# Nanobody substitutions at the interface with NusA

The target is transcription elongation factor NusA from Sulfolobales, possibly a single domain of it.

Target sequence: MKMKIPLDYVCVRSGLLCNRCQSLIDSGEVFEYEVEIIKILLDLEETQFKELKDSTYHKAYKVDDLLILLVTSGQEMTQQKWIKIARILQEKLNIKVRVLEKTNSIKNSAVQLLSPARVLGVNTVWMPDGSVQYVIRVSRSERRLLPAEAQLLESALTKIHSTPVRIRVE

Starting nanobody (the binder), numbered sequentially rather than by an antibody scheme: QVQLVESGGGLVQPGGSLRLSCAASGFLISLRWMTWVRQAPGKGPEWIAVIKDSGKISRTDSTKGRFTISRDNAKNTLYLQMTSLKPEDTALYYCAKLNERSGEIEYRGPGTQVTVSS

Folding the sequences together gives this model.
């Protein structure tokens, strides 16, 4: 059993995308840079991290110089192994990499993404037009621990959860 | 050290075709926003097309589909395929890396001259 991916294995291995895989890129469901990321992960599964076999790769988001991988861990995967994989990706791609376990919880995503900066809480703010925004609170004393500027992390969390997310440094 | 080097320009007849190349070093073009810009003598710069890290392409209406931006990420090279060339396409063409937050040019190459003349 191989790690689950959003493209055909043959297309990723060859670098030649079939019509179906190309349409996924054209629609924005898969970003073009993800082809190389997935190829590296499949190579790692074959050579160093056979534990990836039951895991799922969902998506990668790039904000400025930060790459965020969204995954679901298989039974044999551990956070330490994801950290090692992230470092390998950082070396090969020359970009900072964070791996997040997929969740519907905005708070859980923020805790993972902002670590080691702590999430003080998540507030729901009702706007006059009836829309909802989520506000993640972070201590000013821990601002330097963020992996990127707060504005970029807001953009990433907004994309991941398809809802407006703000970060308040207090 | 970031470097962008264009090639493939030259003298071409009206109706002709050219393919411009932009070899990049010091960064991965697959992870960045890349653009082609042209500048005719005595005129301001005119952007032609942008290809984003996602693979999404935006292009100017002024070339009306005659110019196609693409890239070969394995070779770290950006391309501009130009067809149905007209004398008004005569310009210095250069590639650039865009800042993804501001949309402004961060780095550009020296350019390659395209001259369309009978």
């Amino acid at each position: 059993m191989k790690m689950k991916i959003p493209l055909d294995y043959v297309c990723v291995r060859s670098g030649l995308l079939c019509n179906r895989c190309q349409s996924l890129i054209d629609s924005g469901e898969v970003f073009e840079y993800e082809v190389e990321i997935i190829k590296i992960l499949l190579d790692l599964e074959e050579t160093q991290f056979k534990e990836l076999k039951d895991s799922t790769y969902h998506k990668a988001y790039k904000v400025d110089d930060l790459l965020i991988l969204l995954v679901t861990s298989g039974q044999e995967m551990t956070q330490q192994k994801w950290i090692k994989i992230a470092r390998i990706l950082q070396e090969k791609l020359n970009i900072k990499v964070r791996v997040l376990e997929k969740t519907n919880s905005i708070k859980n995503s923020a805790v993972q993404l902002l670590s080691p900066a702590r999430v003080l809480g998540v507030n729901t703010v009702w706007m006059p037009d009836g829309s909802v925004q989520y506000v993640i609170r972070v201590s000013r004393s821990e601002r330097r621990l963020l992996p990127a500027e707060a504005q970029l992390l807001e953009s990433a969390l907004t994309k991941i959860h398809s809802t407006p997310v703000r970060i308040r440094v207090e | 050290q970031v470097q962008l080097v264009e090639s493939g320009g030259g003298l071409v007849q009206p109706g002709g075709s050219l393919r411009l190349s932009c070899a990049a070093s010091g960064f991965l073009i697959s992870l960045r926003w890349m653009t082609w810009v042209r500048q005719a003598p005595g005129k301001g710069p005119e952007w032609i097309a942008v290809i984003k890290d996602s693979g999404k392409i935006s292009r100017t209406d002024s070339t009306k589909g005659r110019f196609t931006i693409s890239r070969d990420n394995a070779k770290n090279t950006l391309y501009l395929q130009m067809t149905s060339l007209k004398p008004e396409d005569t310009a210095l063409y250069y590639c650039a890396k865009l800042n993804e937050r501001s949309g402004e040019i961060e780095y550009r190459g020296p350019g390659t001259q395209v001259t369309v003349s009978s």

The structures and outcomes described here are computed predictions, and none has been verified by measurement.

## The binder's loops around target Lys62 and Leu93

Q: Any predicted binding penalty from D53E/S54I?

A: Yes, a penalty, so the starting design remains the parent, on which the next substitutions are made. In the binder's CDR2, Asp53 forms a salt bridge with target Lys62, while Ser54 has no consistent partner. The variant cannot be placed reliably on the target. A longer acid may fit the bridge poorly, but the isoleucine could also be responsible.

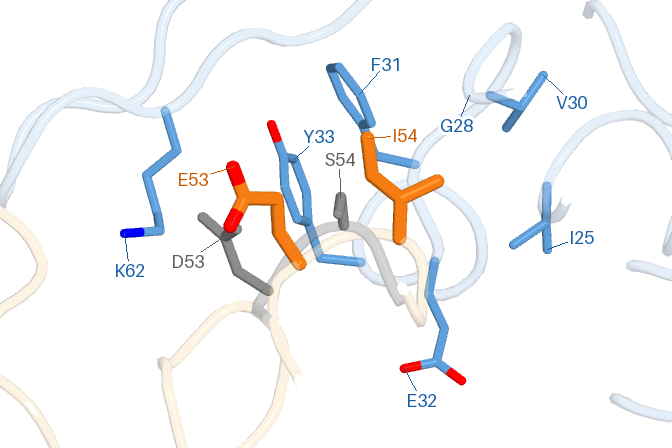
D53E/S54I laid onto the parent's pose near target Phe31, Glu32, Tyr33 and Lys62, with old side chains gray, new ones orange and target residues blue. In every panel, a dashed line is a polar contact in that particular model; the text follows the consensus of the predictions, so the two can differ.

Q: Does L28Y/R101S render the binder less effective at binding the target?

A: Yes, it is predicted to be less effective, and the parent stays. Binder Leu28 in CDR1 rests against target Leu93, and binder Arg101 in CDR3 only grazes target Asp64, Glu149 and Leu152. No dependable binding mode emerges for the variant. Tyrosine may be too bulky for the leucine pairing, though its effect is not isolated.

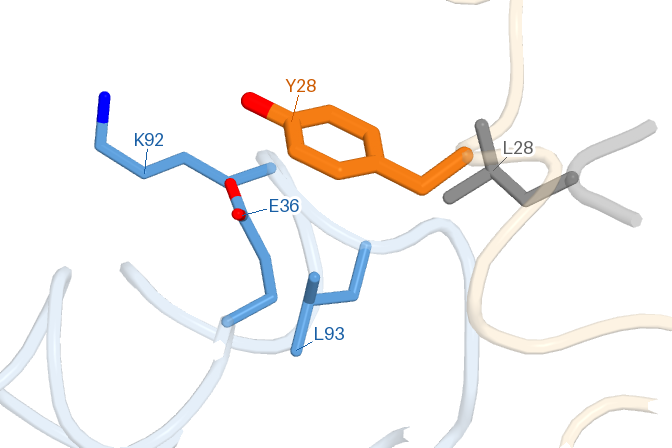
L28Y beside target Glu36, Lys92 and Leu93.

Q: Quick sanity check on S54D/E100D: gain, loss, or wash?

A: A predicted loss, and neither substitution is kept. Binder Glu100 forms a salt bridge with target Lys62 in the parent, but the variant's placement is uncertain. The shorter aspartate may have too little reach, or the new acid at binder position 54 may be unwelcome near target Glu32.

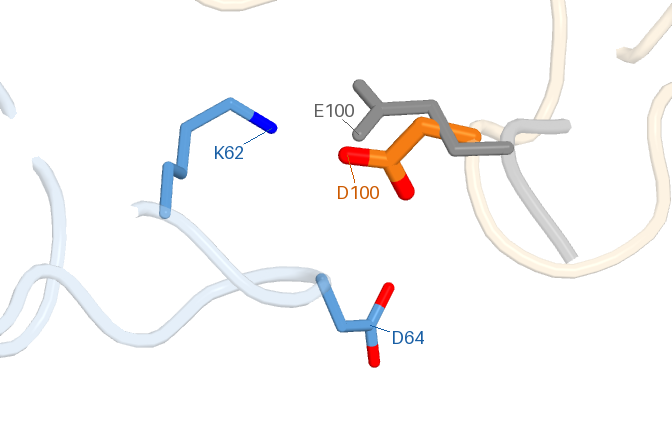
E100D laid onto the parent's pose, with target Lys62 and Asp64.

## CDR1, CDR2 and the target surface around Tyr33 and Ile95

Q: Would the S30M/N99S variant be a stronger or a weaker candidate for binding the target?

A: Far stronger, by prediction, and it becomes the parent. Binder Ser30 only brushes target Tyr33, whereas Met30 lies against Glu36 in a target helix. Binder position 99 has no consistent contact before or after, and a hydrogen bond from framework Asn73 to target Glu32 disappears. Methionine's long, flexible side chain can cover the nonpolar stem of a glutamate, which may explain the gain, but this design does not separate the two substitutions.

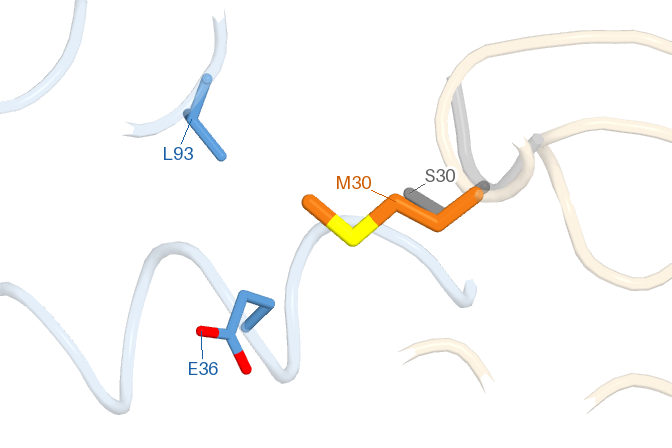
S30M with target Glu36 and Leu93.

Q: Could you tell me whether the G26M variant is expected to bind more tightly or more loosely than the parent?

A: Neither; it is expected to bind about as well, and the parent stays. Binder Gly26 and Met26 both make only glancing contact with target Asn94, so the added side chain apparently finds nothing useful to cover.

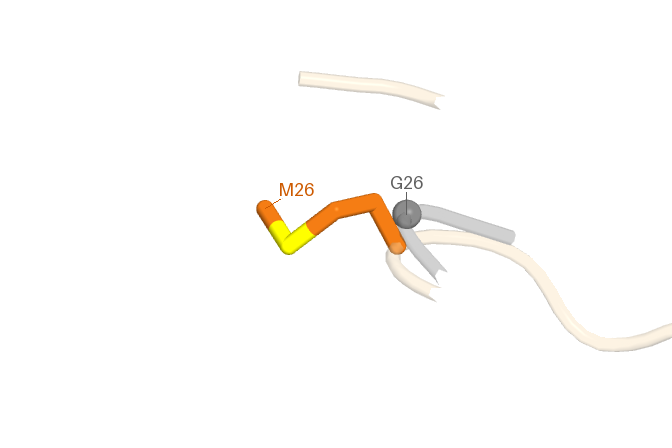
G26M, with no target residue close enough to be drawn.

Q: Any predicted binding penalty from R32F/S54T?

A: None; it's a predicted bonus, and both substitutions pass into the parent. Binder Arg32 forms a salt bridge with target Asp65 but also sits near the positive charge of target Lys62. Phe32 instead lies against target Asp64, Asp65 and Ile95, plausibly trading mixed electrostatics for a close nonpolar fit. Binder Thr54 does what Ser54 does in this parent, touching target Phe31 and sharing a backbone hydrogen bond with target Glu32.

The neighbours adjust too. Binder Ser99 and the backbone of Glu100 gain hydrogen bonds to target Asp64, although Glu100 brings a like charge near that acid and gives up its bridge to target Lys62. Binder Leu31 leaves target Tyr33. Neither substitution can be credited alone.

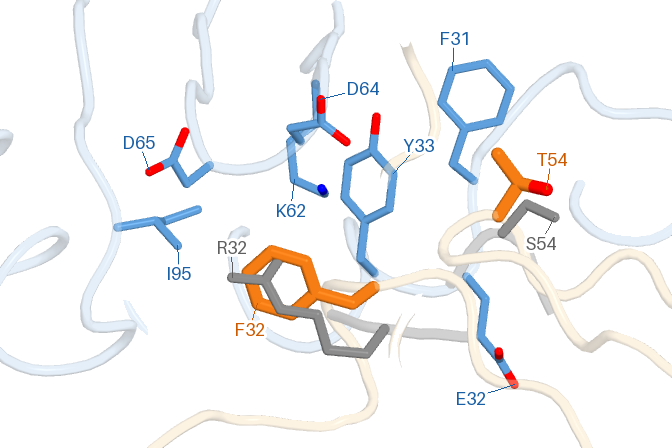
R32F/S54T among target Phe31, Glu32, Lys62, Asp64, Asp65 and Ile95.

Q: Does L31W/T54Y render the binder less effective at binding the target?

A: Yes, far less effective in the prediction, so the parent stays. Binder Leu31 nestles against target Lys62, Leu93 and Ile95, with a backbone hydrogen bond to Lys62. Trp31 keeps these, reaches target Tyr33 and Leu67, and bonds to the backbone of Leu93. Binder Tyr54 still touches target Phe31 and adds Tyr33, but exchanges the backbone bond with target Glu32 for hydrogen bonds to target Lys159 and the Lys62 backbone.

The binder also moves: its Met30 gains target Tyr33 and Leu93, while its Phe32 comes away from target Asp64 and its Asp53 from target Tyr33 and Lys62. The large rings seem to win their contacts by displacing well-seated neighbours.

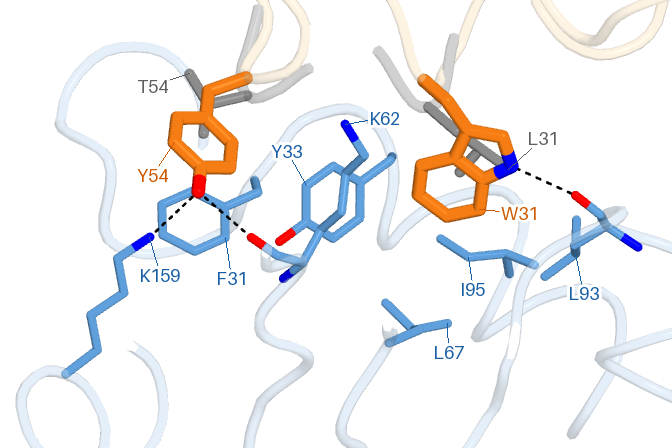
L31W/T54Y among target Phe31, Tyr33, Lys62, Leu67, Leu93, Ile95 and Lys159.

## The target's loops at Asp64 and Asn94

Q: Quick check on D53E/R101S: gain, loss, or wash?

A: A large predicted loss, and neither is kept. Binder Glu53 still lies against target Tyr33 and Lys62 but lacks the salt bridge that Asp53 makes with Lys62. In this parent, binder Arg101 bridges to target Glu149 and leans on Gln151 and Leu152; Ser101 gives that up for hydrogen bonds to target Asp64.

Binder Leu31 regains target Tyr33, and binder Glu100 bridges to target Lys62 and bonds to the Asp64 backbone, without making up the difference. The missing bridge at position 53, the lost reach at position 101, or both could be the cause.

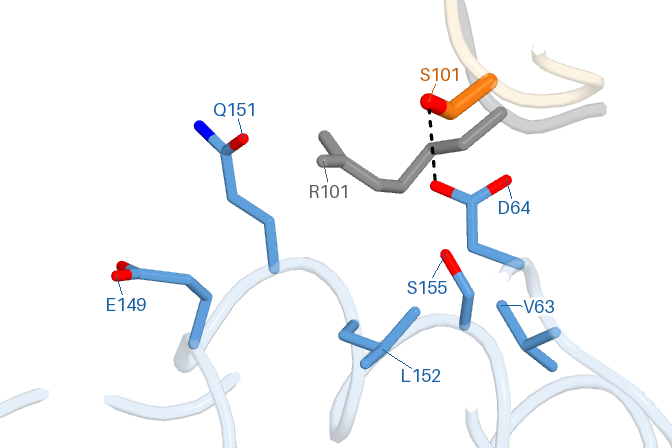
R101S with target Asp64, Glu149, Gln151 and Leu152.

Q: Would the G26Q variant be a stronger or a weaker candidate for binding?

A: Weaker, the prediction suggests, so glycine stays. The backbone of binder Gly26 now hydrogen-bonds to target Asn94. Gln26 merely skims that residue, and binder Phe32 loses touch with target Asp64. Glycine's flexibility may permit the bond, which would also explain why methionine is tolerated in the earlier parent, where there is no such bond to lose.

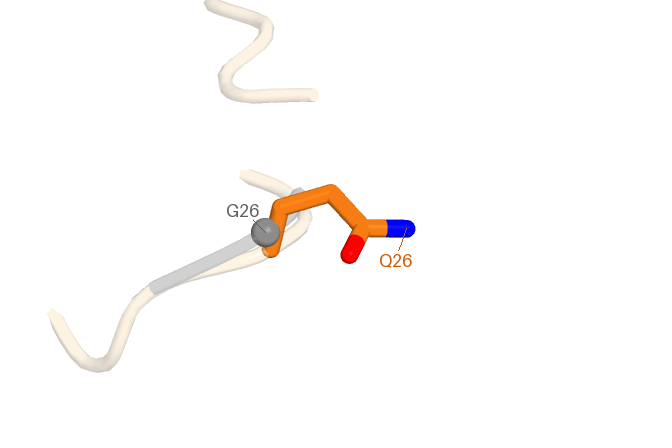
G26Q, with no target residue near enough to be shown.

Q: Could you tell me whether the G55H/E100F variant is modelled to bind more tightly or more loosely than the parent?

A: More loosely, as modelled, and the parent stays. Binder Gly55 just reaches target Glu32, while His55 finds no lasting partner. Binder Phe100 lies against target Asp64 and Asp65, removing the like-charge pairing but forfeiting Glu100's backbone bond to Asp64 and its salt bridge with target Lys159.

The binder settles differently, with its Val2 on target Asn94, its Leu28 on Glu36 and its Met30 moved from Glu36 to Glu32. Its Leu31 leaves target Leu93, and its Phe32 leaves Asp64. Glu100's polar contacts may help hold the binder in register, though His55 could share the blame.

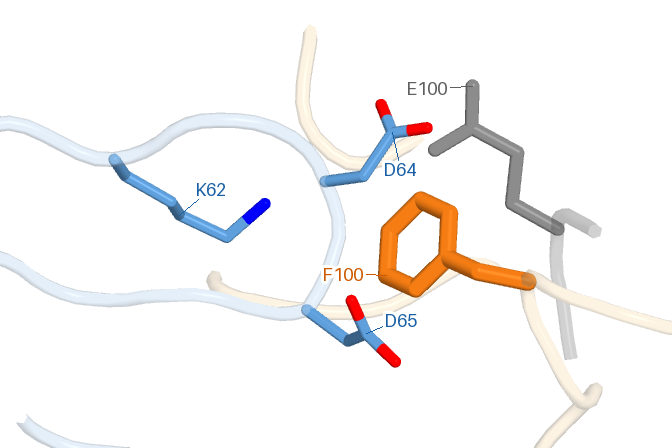
E100F with target Lys62, Asp64 and Asp65, the parent laid onto the variant's pose.

## CDR1 against target Glu36, Leu93 and Ile95

Q: Any predicted binding penalty from F32P?

A: Yes, a large one, and phenylalanine stays. Binder Phe32 covers target Asp64, Asp65 and Ile95, whereas the proline variant has no trustworthy placement. Proline has much less reach and restricts the backbone, so it probably removes that contact surface and may distort CDR1.

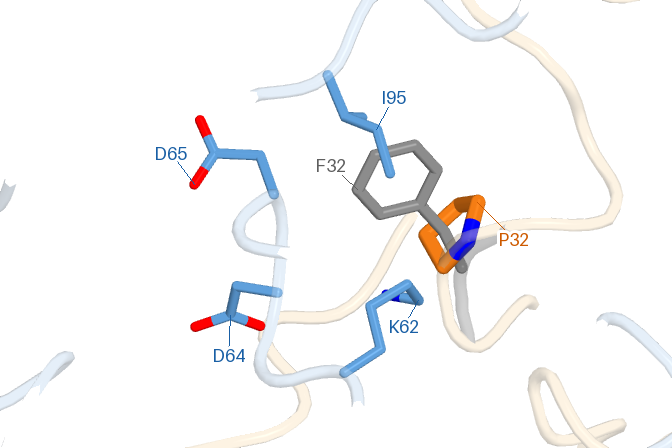
F32P laid onto the parent's pose, with target Lys62, Asp64, Asp65 and Ile95.

Q: Does L28D/S99G render the binder less effective at binding?

A: Yes, it is computed to be far less effective, and neither is kept. In the parent, binder Leu28 meets target Leu93 and binder Ser99 hydrogen-bonds to target Asp64. The variant's position is too uncertain for its contacts to be read. Aspartate would put a charge against a hydrophobic residue, and glycine would remove a hydroxyl and loosen CDR3; either could hurt.

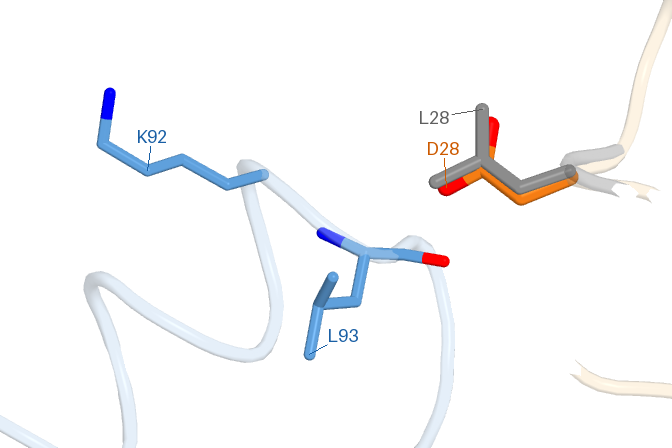
L28D laid onto the parent's pose, with target Lys92 and Leu93.

Q: Would the M30S/L98I variant be a stronger or a weaker candidate?

A: Far weaker, by prediction, so the parent stays. Binder Ser30 gives up methionine's contact with target Glu36 and only grazes Tyr33, while binder position 98 has no consistent contact in either form. The binder shifts, bringing its Leu28 onto target Tyr33 and Glu36 and its Leu31 onto Tyr33. Its Phe32, Asp53 and Thr54 come away from target Asp64, Tyr33 and Phe31, respectively. This supports Met30 as an anchor, although an indirect effect of Ile98 cannot be excluded.

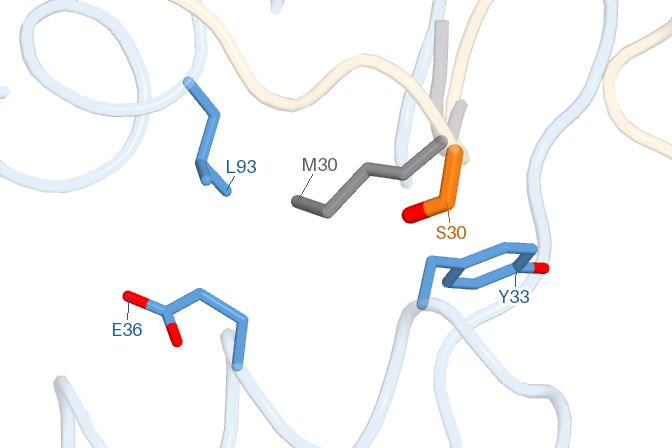
M30S with target Tyr33, Glu36 and Leu93.

## The target's Lys62 strand and Leu152 helix

Q: Could you tell me whether the G26A/D53F variant is expected to bind more tightly or more loosely than the parent?

A: It is expected to bind far more loosely, and neither is kept. Binder Gly26 bonds through its backbone to target Asn94, and binder Asp53 sits against target Tyr33 while pairing with the charge of Lys62. The variant yields no reliable arrangement to inspect. Phenylalanine cannot form that salt bridge, and alanine may disturb the backbone at position 26, so both are suspects.

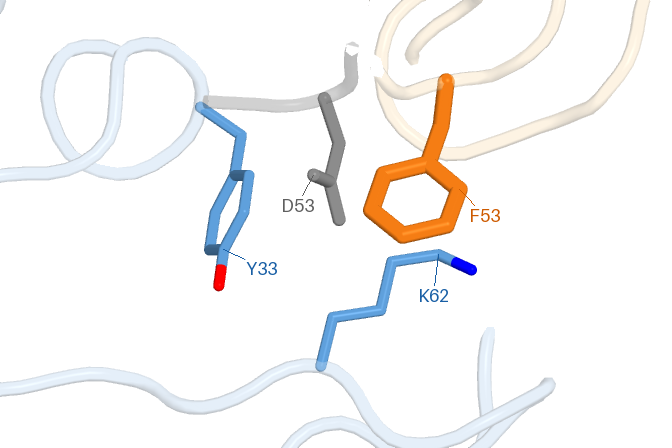
D53F with target Tyr33 and Lys62.

Q: Any predicted binding penalty from R101L?

A: None; it's a predicted bonus, and Leu101 is carried forward. Binder Arg101 bridges to target Glu149 and leans on Gln151 and Leu152. Leu101 loses the bridge but keeps those helix contacts, adds target Val63 and makes a backbone hydrogen bond to target Asp64. Filling the nonpolar space by Val63 and Leu152 appears to be worth more than the charge pair. That also fits serine, which can bond to Asp64 but offers little to fill the space.

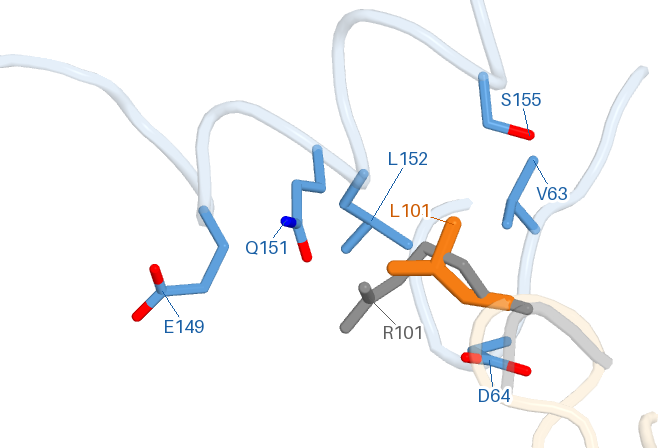
R101L with target Val63, Asp64, Glu149, Gln151 and Leu152.

## The whole interface

The best design carries S30M/R32F/S54T/N99S/R101L. It is predicted to bind far better than the starting nanobody, and its interface is modelled with confidence.

Final sequence: QVQLVESGGGLVQPGGSLRLSCAASGFLIMLFWMTWVRQAPGKGPEWIAVIKDTGKISRTDSTKGRFTISRDNAKNTLYLQMTSLKPEDTALYYCAKLSELSGEIEYRGPGTQVTVSS

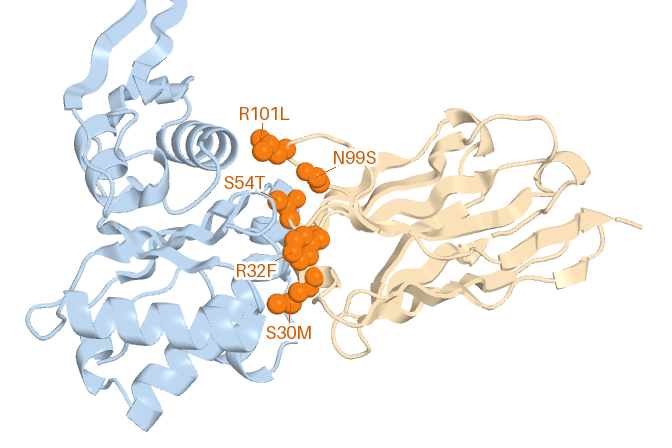
The final complex, with the target pale blue, the binder pale orange and side chains that differ from the start as orange spheres.

The predictions favor a hydrophobic CDR1 on the binder: Leu28 and Leu31 against target Leu93, Met30 along target Glu36, and Phe32 over target Asp64, Asp65 and Ile95. Gly26 is preferred beside target Asn94. In CDR2 they favor the short acid Asp53 for target Lys62 and a small residue such as Thr54, whose backbone meets target Glu32, itself paired with framework Arg71. In CDR3 they favor polar Ser99 and Glu100 around target Asp64 and Lys159, followed by nonpolar Leu101 against target Val63 and Leu152.

The predictions argue most directly against proline at binder position 32 and glutamine at 26. Paired substitutions also caution against aspartate or tyrosine at 28, serine at 30 or 101, large rings at 31 and 54, and replacing Asp53 or Glu100. Overall, they favor nonpolar contact that fits the existing pose over added bulk that pushes the binder out of it.